# Shaping a minibinder against a DUF5680 domain-containing protein

The binder covers a patch of β-strands and adjoining loops on its target, a DUF5680 domain-containing protein. This surface mixes exposed backbone with hydrophobic, polar and charged side chains, and the 63-residue starting design lays its second and third helices across it.

Target sequence: MTSDTLIKADTDVLASFLVEAKRKTYAANGESGEERRADGGRELTYESGQFLYRDRYYGFNPFVGQELVFKKGQCIWAMNYYGEVSPEVVDVKAVYAFLKAALREVDTRNPFRGPYNFTDEKYSYQNVCGGNVERFNGREVIKRGDFEIYKLSYQGGLVKI

Starting binder: RRRRAGRASAEEFRRFRRELAQMNFDDMLDALLEAAGQFTDDQADEFQSMLSKAQEAEYYARR

Folding the sequences together gives this model.
């Protein structure tokens, strides 16, 4: 009973912390606090109160990564992701710049990636996710016109010790 | 957000909802992703709820 009660009591707090962390790290330009690791990975961290957020990822295109949240040193939440810009795209960095603009719109309704829909004059971003912070599985895409030029799959949830 | 013109009608929404109800989680995910931007936020919330229920049902069916 205590474990289930703690998980339910923590889900709104966790979602808010994720949004805060992502706005301060990944969604803001990815420049603040990024550290290159010896294994070739890049890492971003954010700490507030009892929570530590860590996002570590590898590669440029495709790329793979993992976000973790620790509470008092214990991992309580994780998300895996794998993303790819289509090979016909010449300017991959432009696609990533648009992606970052979409991800800046993160909020507690979907604290994992960006909004259901986000569009500018050139690109559109869509994100669909089943579940909630406890257990989720989702996918995001970017299109130029009717052509899908980027996709990412993600999943995760609470980690039980 | 001013992109309501050309969006799905109430009849189209109900038809799509019926189609989604026949799909497994992965097919729902793909269908919703393809149809993104055609529905209001309230309609999208309902589809997200259906998707979440499908995920839960498939999770327990495997255990």

Every structure and outcome here comes from a computer model's assessment of the interface, with nothing measured. Each candidate is compared with the parent, the best design so far. Substitutions are always in the binder, and residues numbered above 100 belong to the target.

## Candidate 1

What does Glu56Asp do in helix 3?

Result: By the model, the candidate is about as likely to bind as the parent, which stays. Glu56 has no steady target contact, whereas Asp56 forms a salt bridge with target Arg135. Binder Leu51 and Gln55 also gain contacts, yet none of this brings a clear benefit.

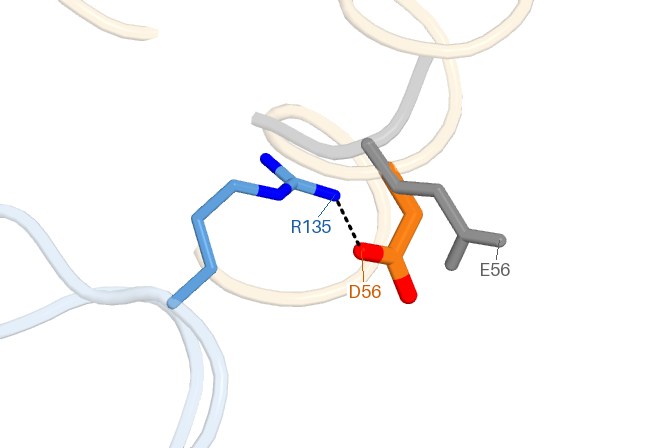
Glu56Asp beside target Arg135, with the old side chain gray, the new one orange and target residues blue. Only one of the repeated predictions is pictured each time, with dashes for its possible hydrogen bonds; the description keeps to bonds found in a majority of the models.

## Candidate 2

How does Glu34Gln fare in helix 2?

Result: The modelled chance of binding holds level, and the parent is kept. Both side chains only graze target Lys143, so removing the charge probably sacrifices little.

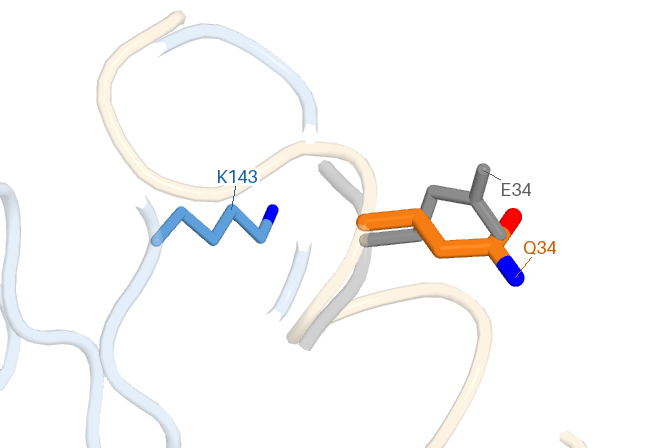
Glu34Gln near target Lys143.

## Candidate 3

What follows from Ala44Met in helix 3?

Result: This candidate is far more likely to bind, by the model, and becomes the parent. Both residues pack against target Tyr116, but methionine's long, flexible side chain plausibly fills the space beside the ring better.

The surroundings adjust too. Binder Asp41 gains packing and a salt bridge with target Arg109, and Glu34 pairs with Lys143, while Ala36 loses contact with Tyr116.

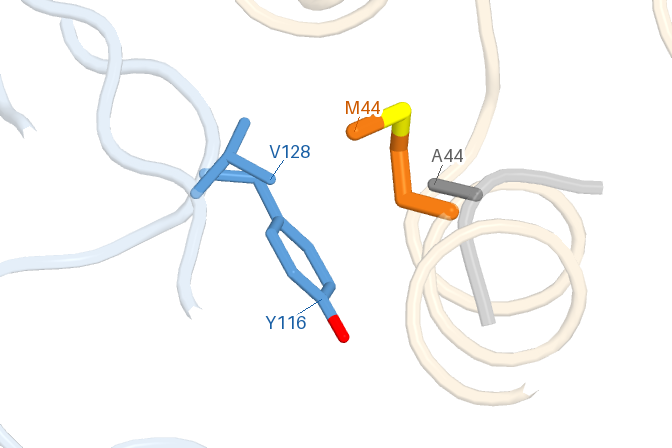
Ala44Met with target Tyr116 and Val128.

## Candidate 4

What does Gln48Asn + Gln55Phe do along helix 3?

Result: The model rates binding as more likely, and both substitutions carry forward. Phe55 trades a hydrogen bond to the backbone of target Gly131 for packing across Gly130, Gly131, Arg135, Phe136 and Asn137. Glycines leave backbone exposed, where a large hydrophobic group can lie close.

Asn48 still packs on Tyr116 and hydrogen-bonds to the Cys129 backbone, but loses glutamine's hydrogen bond to Tyr116 and its packing on Cys129. The broader coverage at 55 is a plausible cause of the gain, though neither substitution is tested alone.

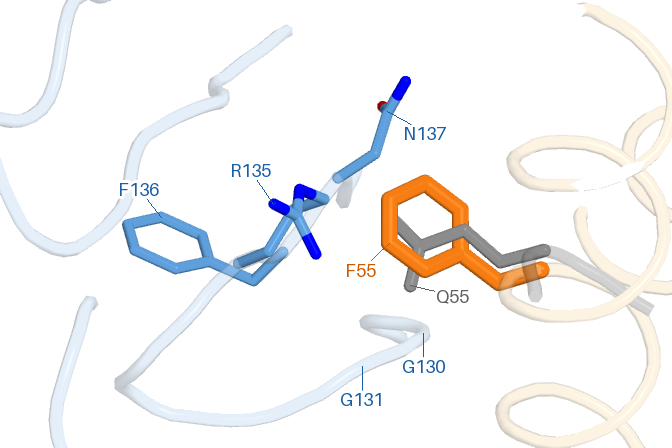
Gln55Phe with target Gly130, Gly131, Arg135, Phe136 and Asn137.

## Candidate 5

How does Leu29Phe + Asp41Leu, spanning helices 2 and 3, compare?

Result: Binding is far less likely, by the model, so both are dropped. Leu29 packs on target Arg139. Phe29 also reaches Val128 and Gly138, but neighboring binder Phe25 loses Gly130, which may reflect crowding.

Leu41 keeps Tyr116 while losing aspartate's packing and salt bridge with Arg109. A hydrophobic group may suit that charged neighbor poorly, but the two effects cannot be separated.

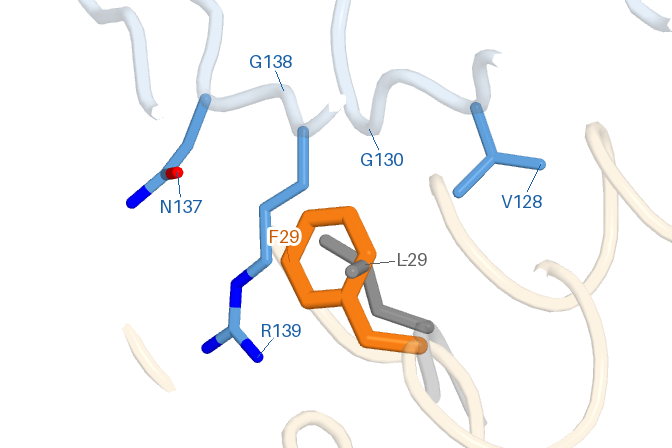
Leu29Phe with target Val128, Gly130, Asn137, Gly138 and Arg139.

## Candidate 6

What comes of Ser52Thr in helix 3?

Result: The model finds binding about equally likely, and Ser52 stays. Either hydroxyl hydrogen-bonds to the backbone of target Gly131. Threonine's extra methyl group adds packing there, to no evident advantage.

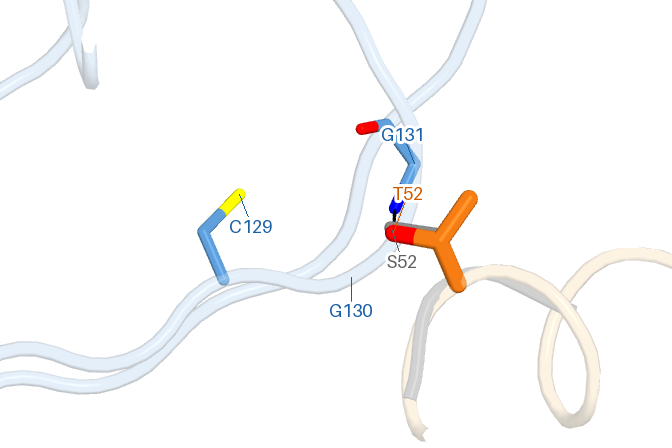
Ser52Thr with target Cys129, Gly130 and Gly131.

## Candidate 7

What is the effect of Asp30Gly + Tyr59Phe?

Result: The predicted likelihood of binding barely moves, leaving the parent in place. Gly30, in helix 2, gives up the salt bridge to target Arg139. Phe59, in helix 3, packs on Arg135 as tyrosine does. Neither that bridge nor the tyrosine hydroxyl appears essential.

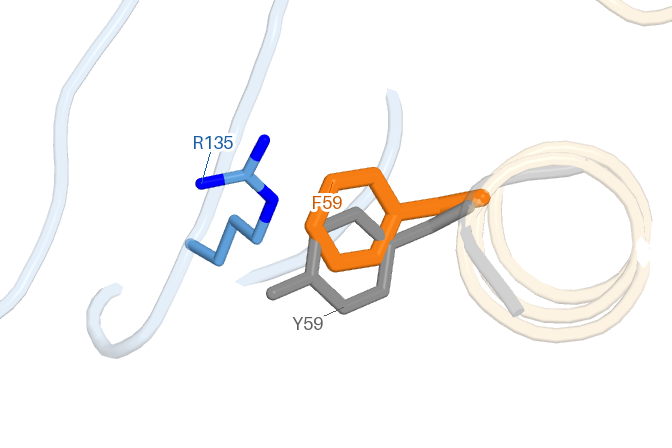
Tyr59Phe beside target Arg135.

## Candidate 8

How does Leu29Phe + Ser52Asn + Phe55Ile fare?

Result: By the model, it is less likely to bind, and it is set aside. Phe29 spreads from target Arg139 onto Val128, Asn137 and Gly138, while binder Phe25 loses Gly130 and Asn137. Asn52 keeps the Gly131 backbone bond and adds packing on Gly130. Ile55 retains only Gly130 from phenylalanine's broad footprint.

Lost coverage could explain the decline. Both candidates carrying Phe29 also disturb Phe25, which casts suspicion on the ring at 29 without isolating it.

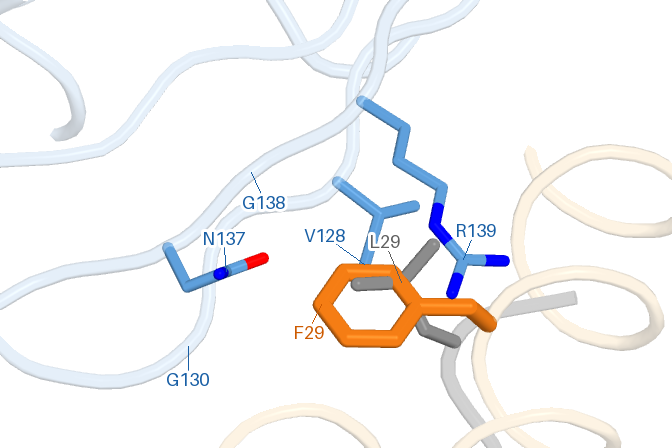
Leu29Phe among target Val128, Gly130, Asn137, Gly138 and Arg139.

## Candidate 9

What happens with Ala36Lys in helix 2?

Result: The model makes this candidate less likely to bind, so alanine remains. Ala36 packs on target Gln126, whereas Lys36 loses that contact and only brushes Asp146. Binder Leu33 loses its packing on Asn127, and the Glu34 bridge to Lys143 breaks, although a few other contacts form. A long, charged side chain seems to fit poorly where a methyl group sits close to the target.

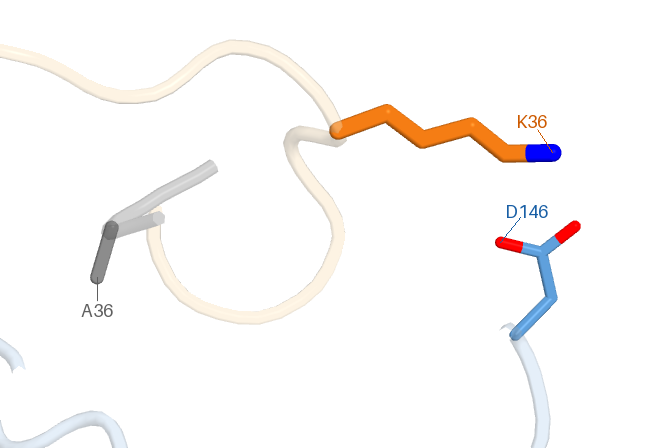
Ala36Lys near target Asp146, with the old binder laid onto the new pose.

## Candidate 10

What does Asp41Gly + Asp45Phe + Ser52Thr do to helix 3?

Result: Binding becomes less likely in the model, and the parent is retained. Gly41 hardly reaches target Arg109 or Tyr116. Phe45 packs on both but cannot make aspartate's salt bridge to Arg109 or hydrogen bond to Tyr116. Thr52 keeps the Gly131 bond and adds packing.

Since Ser52Thr alone is neutral, the loss probably arises at 41, 45 or both, which now leave Arg109 without either acidic partner.

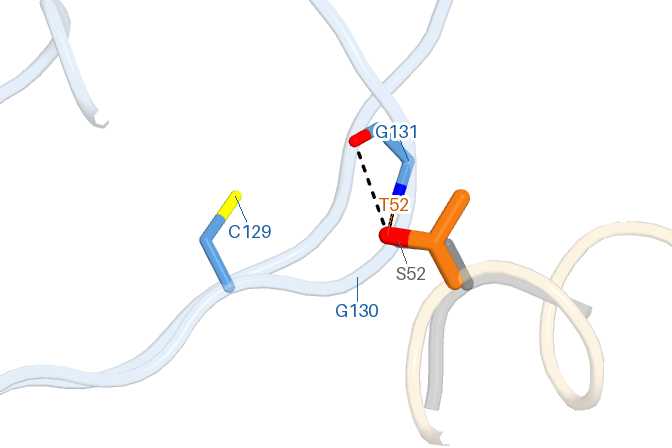
Ser52Thr beside target Cys129, Gly130 and Gly131.

## Candidate 11

How does Asp26Glu + Asp30Gln + Gly37Pro in helix 2 compare?

Result: The candidate is more likely to bind, by the model, and becomes the parent with all three substitutions. The salt bridge to target Arg139 changes hands: the longer Glu26 makes it where Asp26 barely reaches, and Gln30 has no steady contact. Pro37 packs on Asn117 and Gln126, whereas glycine only skims Asn117. The Glu34 bridge to Lys143 is lost.

Proline may add both surface and rigidity, and the relocated bridge may help, but no substitution can be credited individually.

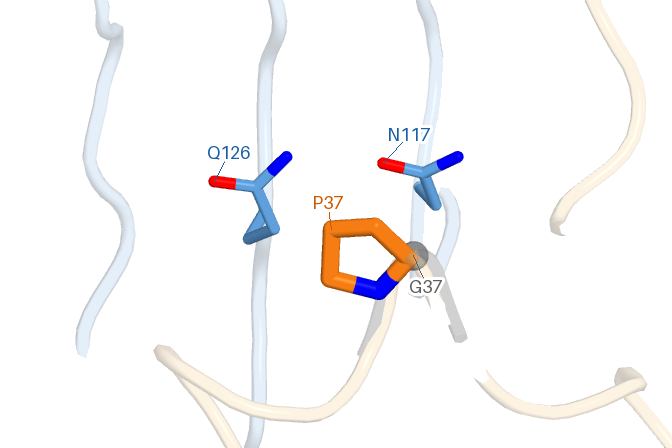
Gly37Pro with target Asn117 and Gln126.

## Candidate 12

What does Ser9Thr do in the binder's N-terminal loop?

Result: The modelled chance of binding is essentially unchanged, and the parent stands. Neither residue makes steady contact with the target.

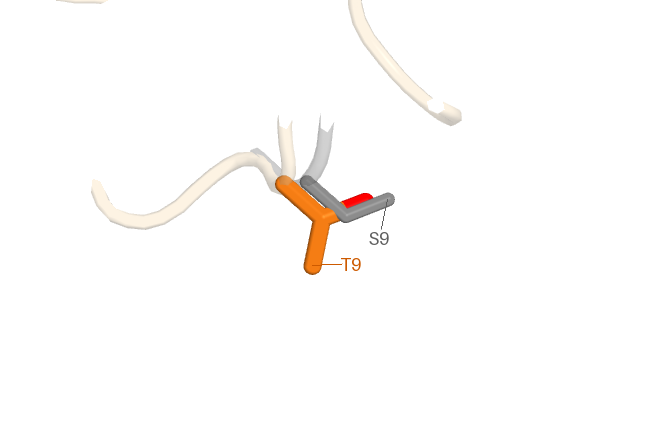
Ser9Thr, with no target residue close enough to be drawn.

## Candidate 13

What follows from Arg3Glu + Phe55Leu?

Result: Candidate and parent are similarly likely to bind, by the model, so the parent stays. In the N-terminal loop, Glu3 loses only arginine's glancing contact with target Asn117.

Leu55 keeps Gly130, Phe136 and Asn137 but releases Gly131 and Arg135, so an aromatic ring appears optional. Leucine covers more than isoleucine does in candidate 8, perhaps because it branches farther from the backbone, though the accompanying substitutions differ.

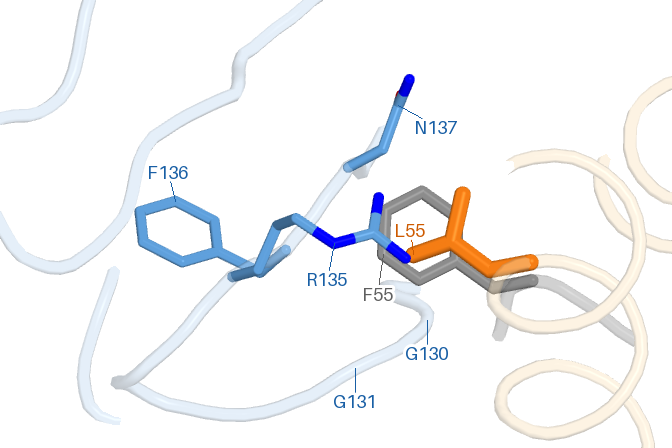
Phe55Leu with target Gly130, Gly131, Arg135, Phe136 and Asn137.

## Candidate 14

How does Asp27Glu + Glu34Ala + Lys53Glu fare?

Result: The model sees no real shift in the chance of binding, and none is kept. Position 27 in helix 2 and position 53 in helix 3 lack steady contacts before and after. Ala34, like Glu34, only grazes target Lys143. Binder Arg2 loses its backbone hydrogen bond with Thr119 at no apparent cost.

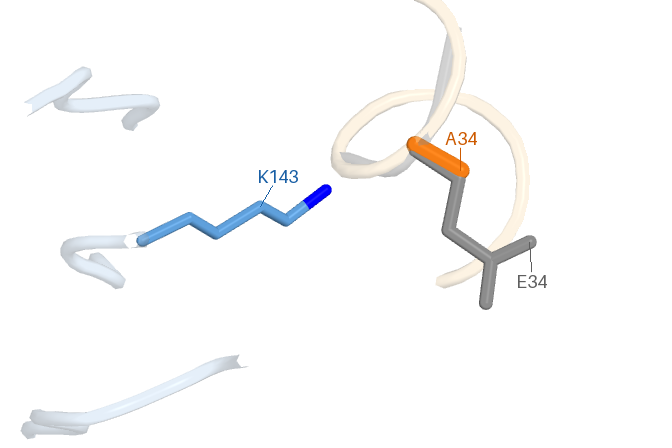
Glu34Ala near target Lys143.

## Candidate 15

What comes of Phe13Leu + Ser52Thr?

Result: By the model, binding is about as likely as before, and the parent remains. Position 13, in helix 1, has no steady target contact with either residue. Thr52 again holds the backbone of target Gly131 and packs against it. Nearby contacts reshuffle, with binder Ala36 gaining a backbone hydrogen bond to Asn117 as Pro37 loses its packing there.

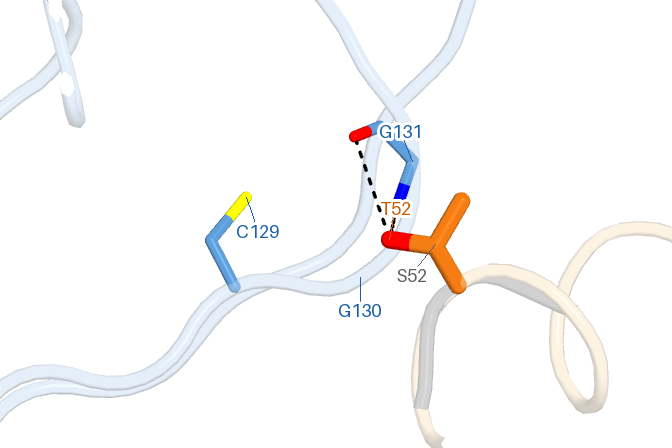
Ser52Thr next to target Cys129, Gly130 and Gly131.

## Candidate 16

What does Ser52Thr do alone on the current parent?

Result: It leaves the predicted likelihood of binding level and is not adopted. The hydrogen bond to target Gly131 persists, and the added packing again seems to count for little.

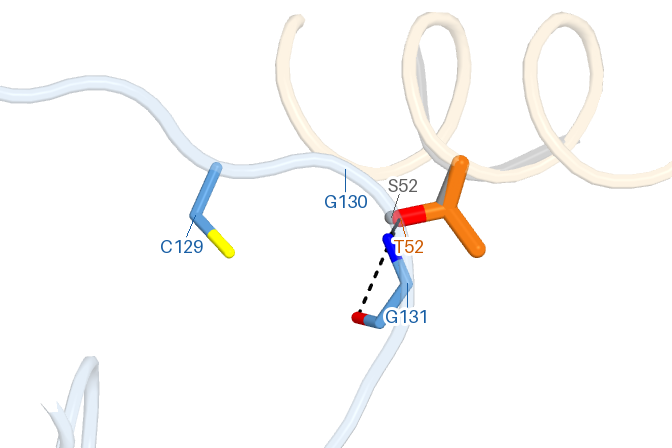
Ser52Thr alongside target Cys129, Gly130 and Gly131.

## Candidate 17

What is the effect of Asp41Asn + Ser52Thr?

Result: The model finds this candidate about as likely to bind, so the parent is kept. Asn41 loses the salt bridge but still packs on target Arg109 and Tyr116, and Thr52 behaves as before.

Charge at 41 therefore seems dispensable, perhaps because Asp45 remains available to Arg109. Losing that one bridge is unlikely to explain the declines in candidates 5 and 10, where position 41 also loses its packing on Arg109.

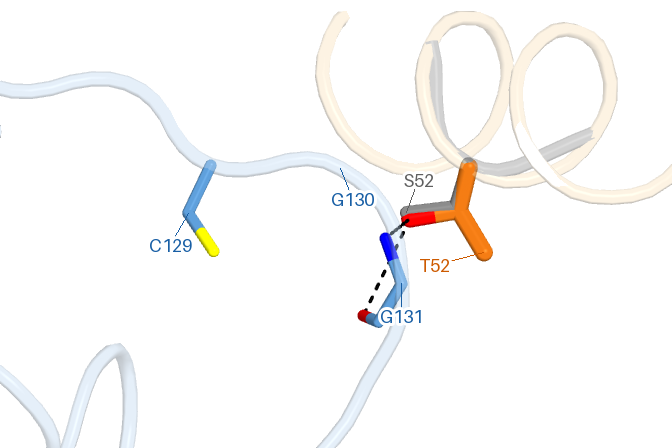
Ser52Thr shown with target Cys129, Gly130 and Gly131.

## Candidate 18

What happens with Arg7Asp in the N-terminal loop?

Result: Reversing the charge leaves binding about equally likely, by the model, and Arg7 stays. Neither residue has a steady target contact. The contact with target Asn117 passes from binder Pro37 to the Ala36 backbone without clear consequence.

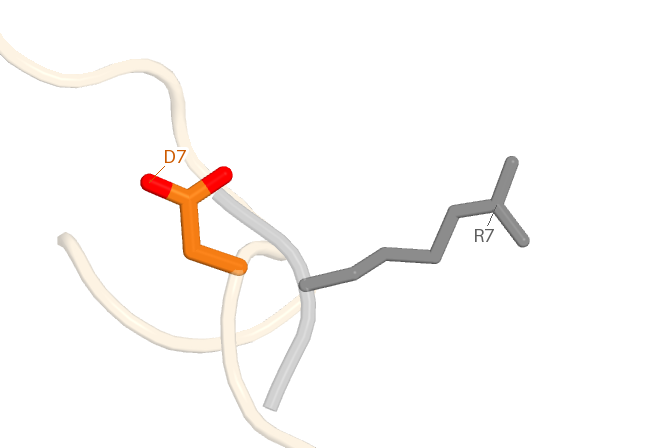
Arg7Asp, with no target residue near enough to be drawn.

## The best design and what the target wants

Candidate 11 is the overall best, carrying Asp26Glu + Asp30Gln + Gly37Pro + Ala44Met + Gln48Asn + Gln55Phe. By the model, it is far more likely to bind than the starting design, and its interface is predicted with confidence.

Final binder: RRRRAGRASAEEFRRFRRELAQMNFEDMLQALLEAAPQFTDDQMDEFNSMLSKAFEAEYYARR

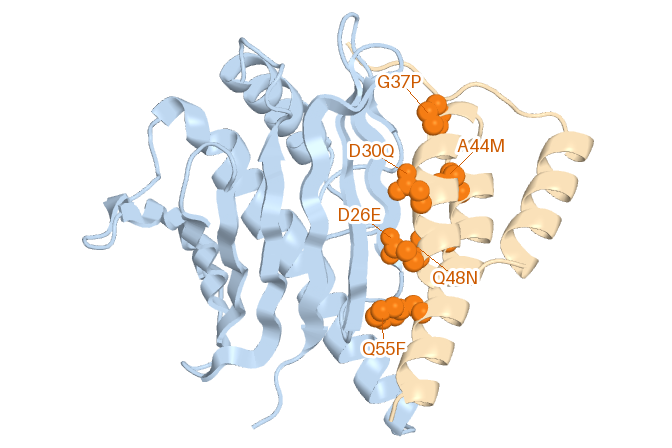
The whole final complex, with the target pale blue, the binder pale orange and side chains that differ from the start as orange spheres.

Along binder helix 3, the predictions most clearly favor methionine over alanine at 44, against target Tyr116. They also favor a large hydrophobic residue at 55, phenylalanine or leucine, over Gly130, Phe136 and Asn137. Around Arg109, the best design has aspartate at 45 and 41, with asparagine tolerated at 41. Asn48 and Leu51 line the strand, serine or threonine at 52 bonds to the Gly131 backbone, and an aromatic ring at 59 meets Arg135.

Along helix 2, Phe25, Leu29, Leu32 and Leu33 provide hydrophobic cover around target Val128, Asn137 and Arg139, though only position 29 is varied. The predictions favor alanine at 36 beside Gln126, and Glu26, Gln30 and Pro37 as a set.

The predictions argue against lysine at 36 and, less certainly because they occur only in combinations, against phenylalanine at 29, leucine at 41, isoleucine at 55 and removing both acids beside Arg109. Substitutions off the interface change little, and an added salt bridge or contact does not by itself make predicted binding more likely.